The starting design is a 63-residue helical minibinder, set against a bacterial GFA family protein.

Target: MLKGSCQCGIVRFDVTDVPTAPTACHCVQCRKQSGHYFASANVPKASVSITGVEHLTWYQSSEKVKRGFCSKCGSWLFWEPVFHDWTSIALGSIEGETGLKLERHIFVAEKGDYYELSDGLPQNEH

Starting design: GGGISMDRVLDEVFDSYEDYEAAFAAFAAANGLDPNDVETDYAFQEAMFAEYERRRRERERRQ

Predicted starting complex, target first:
């Protein structure tokens, strides 16, 4: 079981399933929201229990996608297509050791110019 | 360019989860890929982006 929270701790979550597909997304929307790339992994929505939901705000970033963040401290926690039975959790919000390693970079065509990728992972332009 | 994201690809290409699941299953079968392999998911993501680009270019031609 993994546990996570926003920076201020008012929004917390538990995850019972092992997250899958740990990926870094370099698209401009992800860069603007995180301040860097968004490193996330997928879990079934049913495996996630959230406390402090009254402080969890969902930004509808497109018709079919919402992004969840803490209204108190701004920490971005979730990327969630509205029609899927899974959500993506921010790896940086997981407390302690995650047991995960990034597998891939996506949307590298939109990567910021202020950093390099030298970890040898596969890079998809999209 | 700063406008493309998975958010927009999903919006453009699929109307529902059922559409997504059907397209994924068809993609895996047509390409002889294991639907339980994470590499199939990444390959499908590239295919989704290609379809998004095709539709975007067609809209631009009409305008």
């Amino acid at each position: 079981m993994l546990k996570g929270s926003c920076q201020c701790g008012i929004v917390r979550f538990d995850v019972t399933d092992v997250p899958t597909a740990p990926t870094a997304c370099h698209c401009v929307q992800c860069r603007k929201q995180s301040g860097h790339y968004f490193a996330s992994a997928n879990v079934p929505k049913a495996s996630v229990s959230i406390t402090g939901v009254e402080h969890l705000t969902w930004y509808q970033s497109s018709e079919k996608v919402k992004r969840g963040f803490c209204s108190k401290c701004g920490s971005w926690l979730f990327w969630e297509p509205v029609f899927h039975d899974w959500t993506s959790i921010a790896l940086g919000s997981i407390e302690g050791e995650t047991g995960l390693k990034l597998e891939r970079h996506i949307f590298v065509a939109e990567k910021g110019d202020y950093y390099e990728l030298s970890d040898g992972l596969p890079q998809n332009e999209h | 360019g700063g406008g493309i994201s998975m958010d927009r690809v999903l919006d453009e290409v699929f109307d529902s989860y059922e559409d997504y699941e059907a397209a994924f299953a068809a993609f895996a079968a047509a390409n002889g890929l294991d639907p339980n392999d994470v590499e199939t998911d990444y390959a499908f993501q590239e295919a989704m982006f290609a379809e998004y680009e095709r539709r975007r270019r067609e809209r631009e031609r009409r305008q």

The binder's opening loop lies against the target's Trp79, Phe107 and Glu110. Helix 1 meets target residues 61 to 67, helix 2 rests on Phe83 and His84, and helix 3 reaches Arg104 and the chain's end at His126. Every structure and outcome here is computed rather than measured. Each candidate is compared with the parent, the best design up to that point.

## Positions 4, 11 and 42

What does I4N + D11R + Y42M do? Predicted affinity decreases, and the binder finds no reliable placement. In the parent, Ile4 packs on the target's Phe107, Asp11 hydrogen-bonds along target residues 62 to 64, and Tyr42 bonds to the target's Thr23. Any of the three mutations could be responsible.

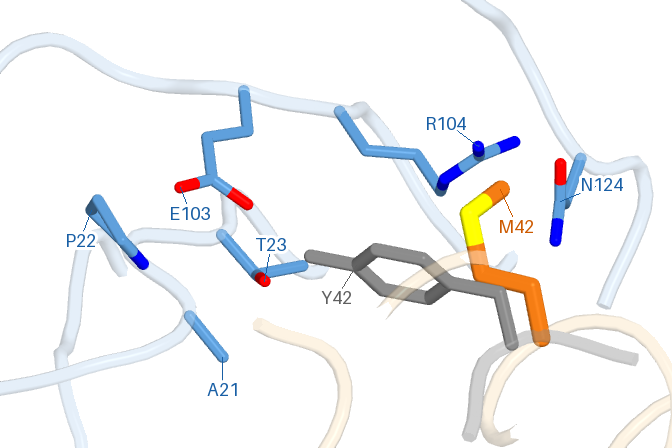
Y42M overlaid on the parent's pose near target Thr23 and Arg104, with the old side chain gray, the new one orange and target residues blue. Each close-up shows one of several predicted models, with close polar atoms joined by dashes; the description keeps to bonds found in a majority of the models.

## Positions 4 and 39

How does I4H + E39W fare? It is a poorer predicted binder, with an uncertain pose. Histidine is more polar than the isoleucine that lay on the target's Phe107, and tryptophan cannot replace Glu39's salt bridge to the target's Arg104. Either may matter.

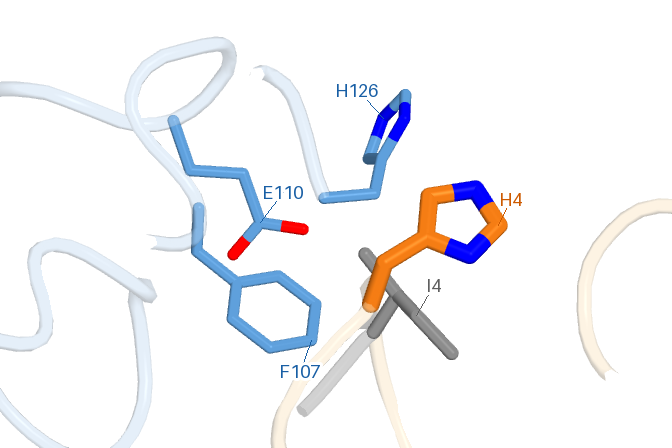
I4H beside target Phe107, Glu110 and His126.

## Positions 7, 39 and 42

What follows from D7Y + E39W + Y42K? The modelled interaction gets weaker, and no dependable pose emerges. The binder gives up the acids that paired with the target's Arg67 and Arg104, and gains a lysine where Tyr42 touched Arg104. A worse charge match is a plausible cause.

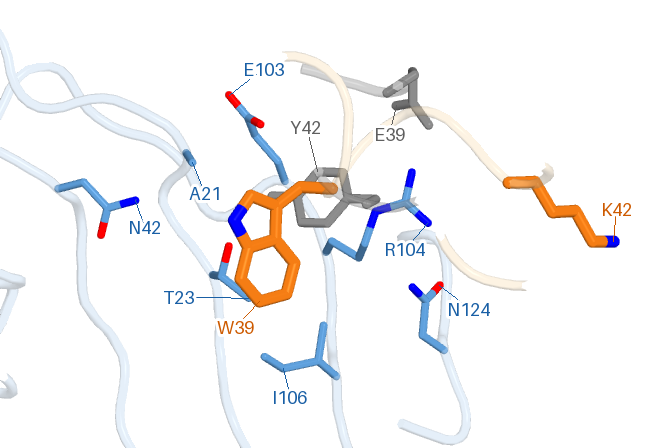
E39W + Y42K overlaid on the parent's pose near target Thr23, Arg104 and Ile106.

## Positions 4 and 7

What about two β-branched side chains, I4V + D7T? Predicted affinity decreases, leaving the pose in doubt. Valine offers the target's Phe107 less surface than isoleucine. Uncharged threonine may not reproduce Asp7's links to the target's Ser61, Trp79 and Arg67.

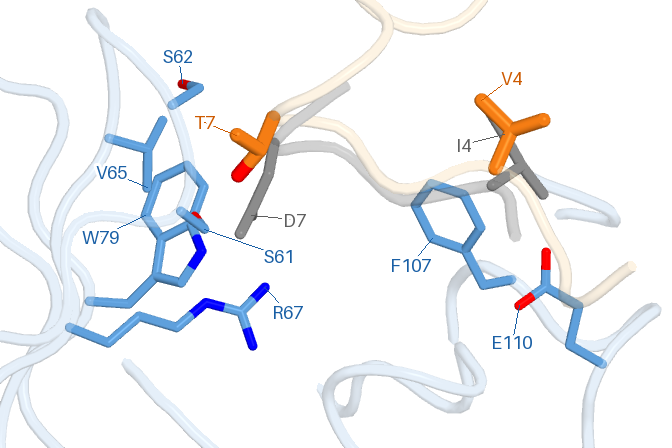
I4V + D7T among target Ser61, Arg67, Trp79 and Phe107.

## Positions 3 and 14

How do the loops take G3T + F14I? This candidate is a poorer predicted binder and cannot be placed with confidence. Gly3 only grazes the target's Glu110, and Phe14 bonds to the target's Lys64 through its backbone, so the contacts explain little.

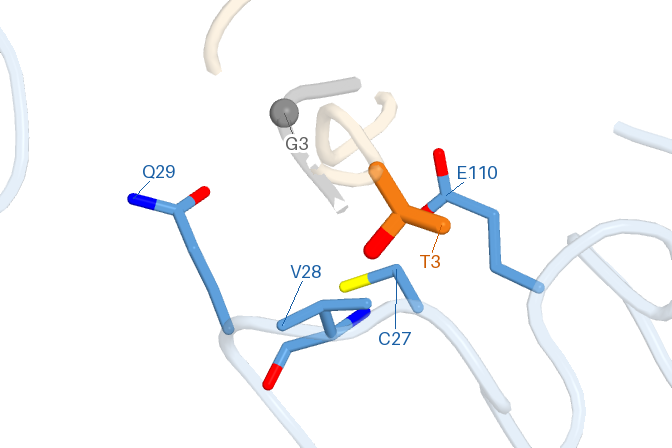
G3T overlaid on the parent's pose near target Cys27, Gln29 and Glu110.

## Position 39

What happens when E39D shortens an acid in helix 3? Predicted affinity is about the same, and the parent stays. Asp39 keeps the salt bridge to the target's Arg104, while the binder's Tyr17 gains contact with the target's Asp85. Either length of acid appears to serve.

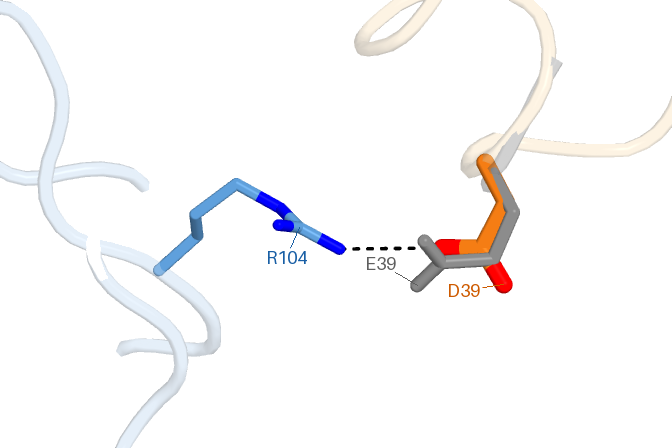
E39D beside target Arg104.

## Position 42

What does Y42E do nearby? The modelled interaction gets weaker, with no trustworthy pose. An acid might seem suited to the target's Arg104, but Tyr42 packs against that residue and hydrogen-bonds to the target's Thr23. Its broad ring and hydroxyl probably supply what glutamate cannot.

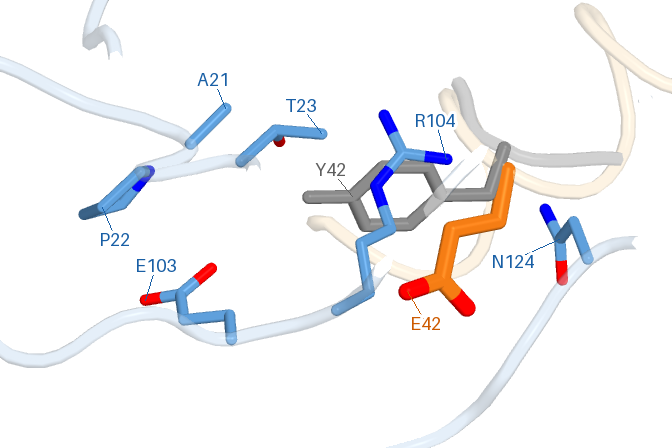
Y42E near target Thr23, Glu103 and Arg104.

## Position 6

How does M6D, a charge in the opening loop, fare? Predicted affinity increases greatly, and this candidate becomes the parent. Met6 touched the target's Trp79 and Phe107, whereas Asp6 keeps only Phe107, and the pose shifts. The binder's Ile4 leaves the target's Phe107 and Glu110 for Ala21, and the backbone of binder Gly3 bonds to the target's Ser40 and Ser88. The gain probably comes from this rearrangement more than from any contact of the aspartate itself.

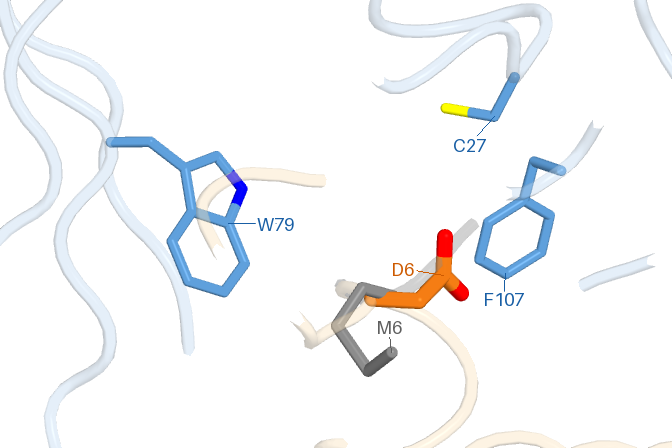
M6D beside target Cys27, Trp79 and Phe107.

## Positions 7, 8 and 39

What comes of D7E + R8L + E39M? The modelled interaction gets much weaker, and the placement becomes unreliable. Two of the parent's salt bridges are no longer possible: Arg8 to the target's Glu110, and Glu39 to the target's Arg104. The longer acid at position 7 may also fit differently against the target's Arg67.

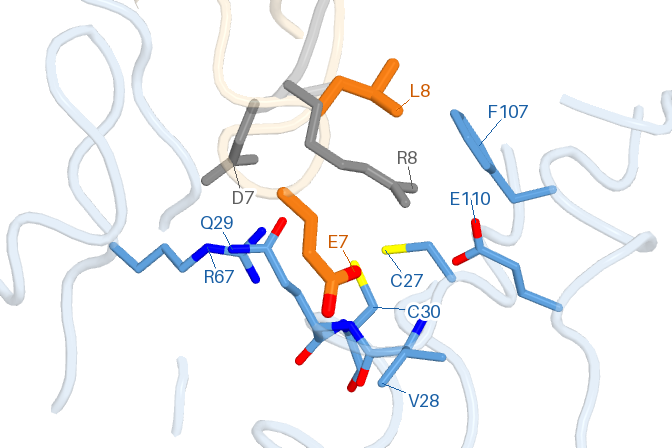
D7E + R8L overlaid on the parent's pose near target Gln29, Arg67 and Glu110.

## Position 46

What does the charge reversal E46R do in helix 3? It yields a far poorer predicted binder. Glu46 hydrogen-bonds to the backbone of the target's Glu125 and His126, and packs on His126. Arg46 loses these contacts and sits close to the target's Arg104, so repulsion likely adds to the cost.

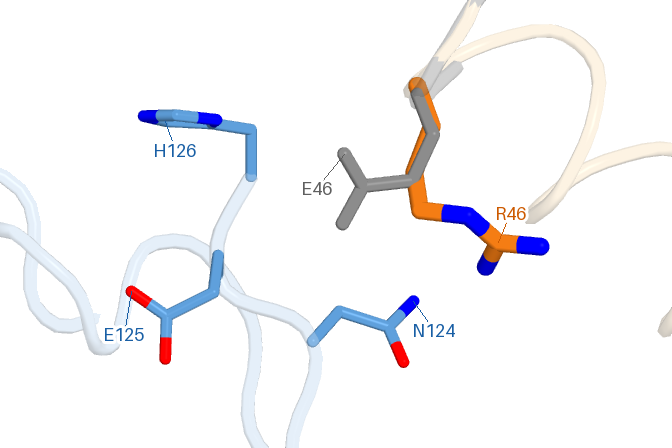
E46R beside target Asn124, Glu125 and His126.

## Positions 15, 16 and 46

How about D15Y + S16M + E46N? Predicted affinity decreases sharply, with no credible pose. The binder's Asp15 and Ser16 hardly reach the target, while Glu46 holds its last two residues. That makes the shorter, neutral Asn46 a suspect, though the loop mutations may contribute.

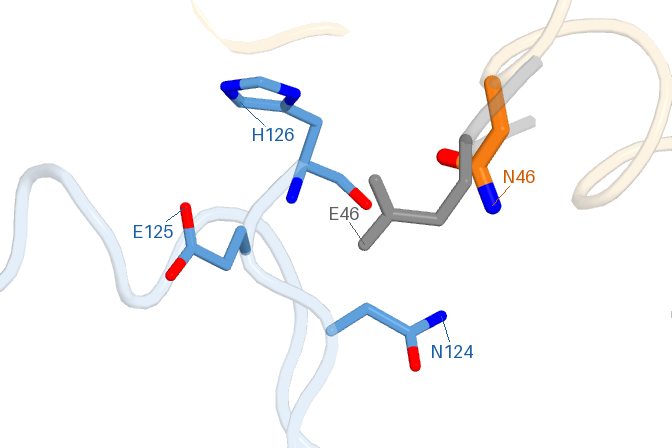
E46N beside target Asn124, Glu125 and His126.

## Positions 17 and 46

What is the effect of Y17E + E46D? The modelled interaction is essentially unchanged, so the parent is retained. Like the tyrosine, Glu17 packs on the target's Phe83 and His84, though its charge lies near the target's Asp85. Asp46 only brushes the target's His126. Glu46's hydrogen bonds therefore seem dispensable in this combination, perhaps because the negative charge remains.

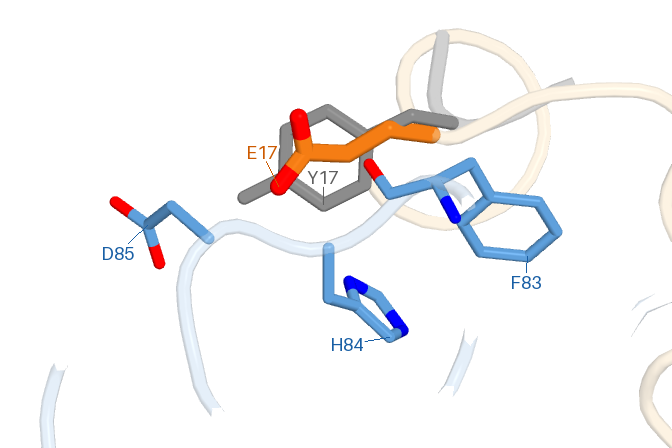
Y17E beside target Phe83, His84 and Asp85.

## Positions 5 and 7

Where does S5H + D7Q lead? It gives a better predicted binder, which becomes the parent. Ser5 lay against the target's Trp79, whereas His5 hydrogen-bonds to the target's Asn42 and packs on Trp86 and Ile106. Gln7 trades the salt bridge with the target's Arg67 for a hydrogen bond, and loses the bond to Trp79 while engaging both the side chain and backbone of Ser61. The contacts that binder Gly3 and Ile4 had gained disappear. Both new side chains can donate and accept hydrogen bonds, which may suit these sites, but neither can take sole credit.

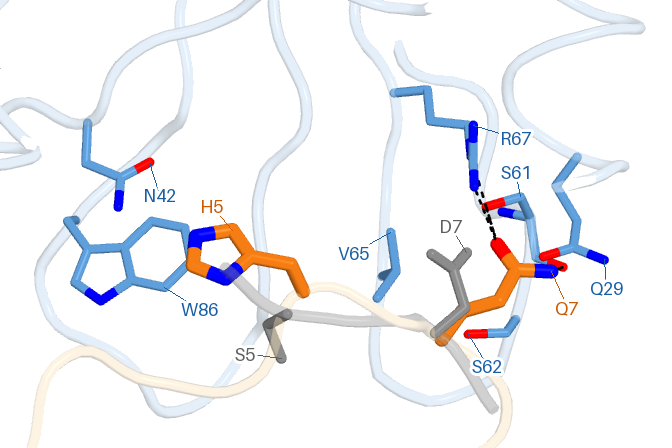
S5H + D7Q among target Asn42, Ser61, Arg67 and Trp86.

## Positions 20, 39 and 49

What does Y20H + E39Y + F49L bring? Predicted affinity decreases steeply, and the pose is left unresolved. Smaller side chains replace Tyr20, on the target's Phe83 and His84, and Phe49, on the target's Phe107 and His126. The acid facing the target's Arg104 also goes, so packing, charge or both may be at fault.

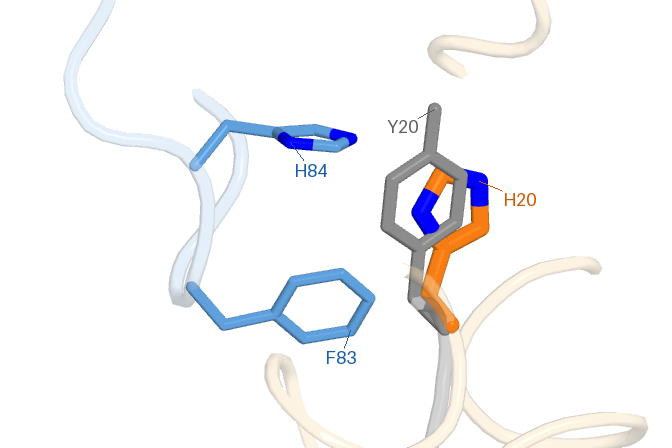
Y20H overlaid on the parent's pose beside target Phe83 and His84.

## Positions 6 and 8

How does the binder respond to D6L + R8N? The modelled interaction gets far weaker, without a convincing pose. Asparagine cannot keep Arg8's salt bridge to the target's Glu110. Leucine looks a natural partner for the target's Phe107, but the earlier result with methionine suggests that position 6 prefers aspartate to a hydrophobic side chain.

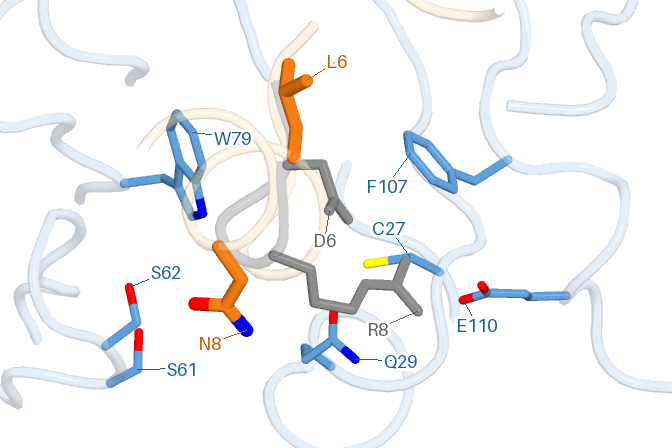
D6L + R8N overlaid on the parent's pose near target Trp79, Phe107 and Glu110.

## Positions 5, 42 and 46

What do three nonpolar side chains, H5L + Y42M + E46L, produce? The candidate is a much poorer predicted binder, and its position is uncertain. Leucine can make neither His5's hydrogen bond to the target's Asn42 nor Glu46's to the target's His126. Methionine also removes the ring lying on the target's Arg104 and Ile106. Their separate costs are unknown.

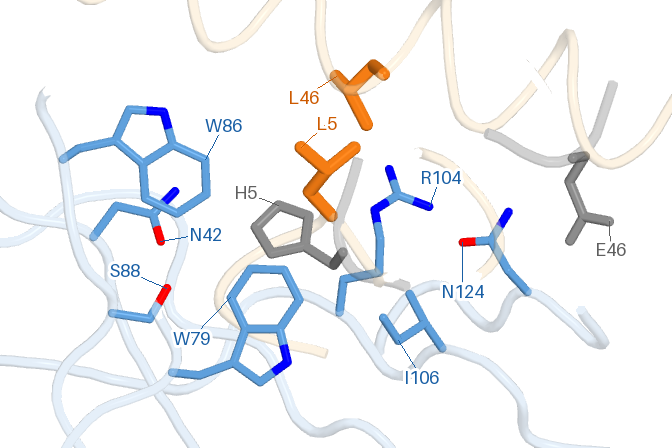
H5L + E46L near target Asn42, Trp86, Arg104 and Asn124.

## Positions 2, 16 and 50

What results from G2L + S16D + A50E? Predicted affinity increases, and all three mutations are kept. Gly2 scarcely met the target, but Leu2 packs on the target's Ala21 and makes a backbone hydrogen bond to Trp86, while binder His5 loses the target's Ile106. Asp16, like the serine, just skims the target's Phe83, and position 50 still has no lasting contact. Leu2 is the likeliest contributor, although it is not tested alone.

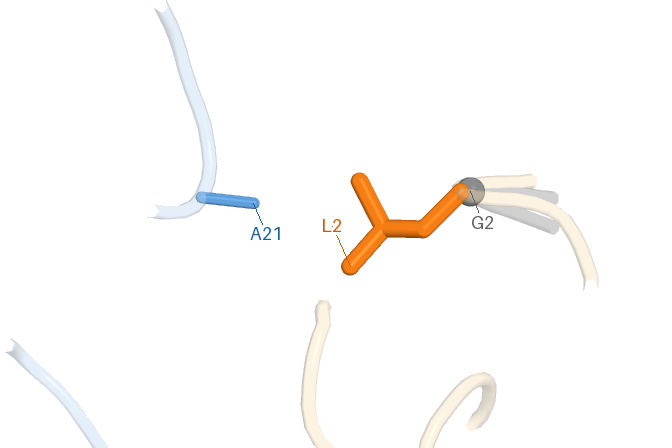
G2L beside target Ala21.

## What this target wants

The best design carries G2L + S5H + M6D + D7Q + S16D + A50E. It is a far better predicted binder than the start, with a confidently modelled interface.

Final design: GLGIHDQRVLDEVFDDYEDYEAAFAAFAAANGLDPNDVETDYAFQEAMFEEYERRRRERERRQ

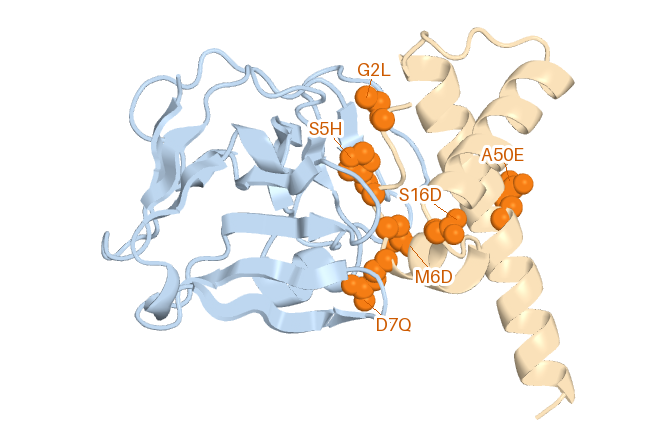
The final complex, with the target pale blue, the binder pale orange and the side chains that differ from the start as orange spheres.

In the opening loop, the predictions favor aspartate at binder position 6, the clearest single gain. Support for Leu2 on the target's Ala21, His5 at its Asn42 and Trp86, and Gln7 at its Ser61 and Arg67 comes from combined mutations.

They also favor keeping Arg8 opposite the target's Glu110, Asp11 along target residues 62 to 64, an acid of either length at position 39 for the target's Arg104, and an acid at 46 near its His126. The binder's Tyr20, Tyr42 and Phe49 provide aromatic packing on the target's Phe83, Arg104 and Phe107 respectively, while position 17 appears more tolerant.

The clearest things to avoid are arginine at 46 and glutamate in place of Tyr42. Less directly, the predictions disfavor nonpolar replacements at positions 5, 6, 8, 39 and 46.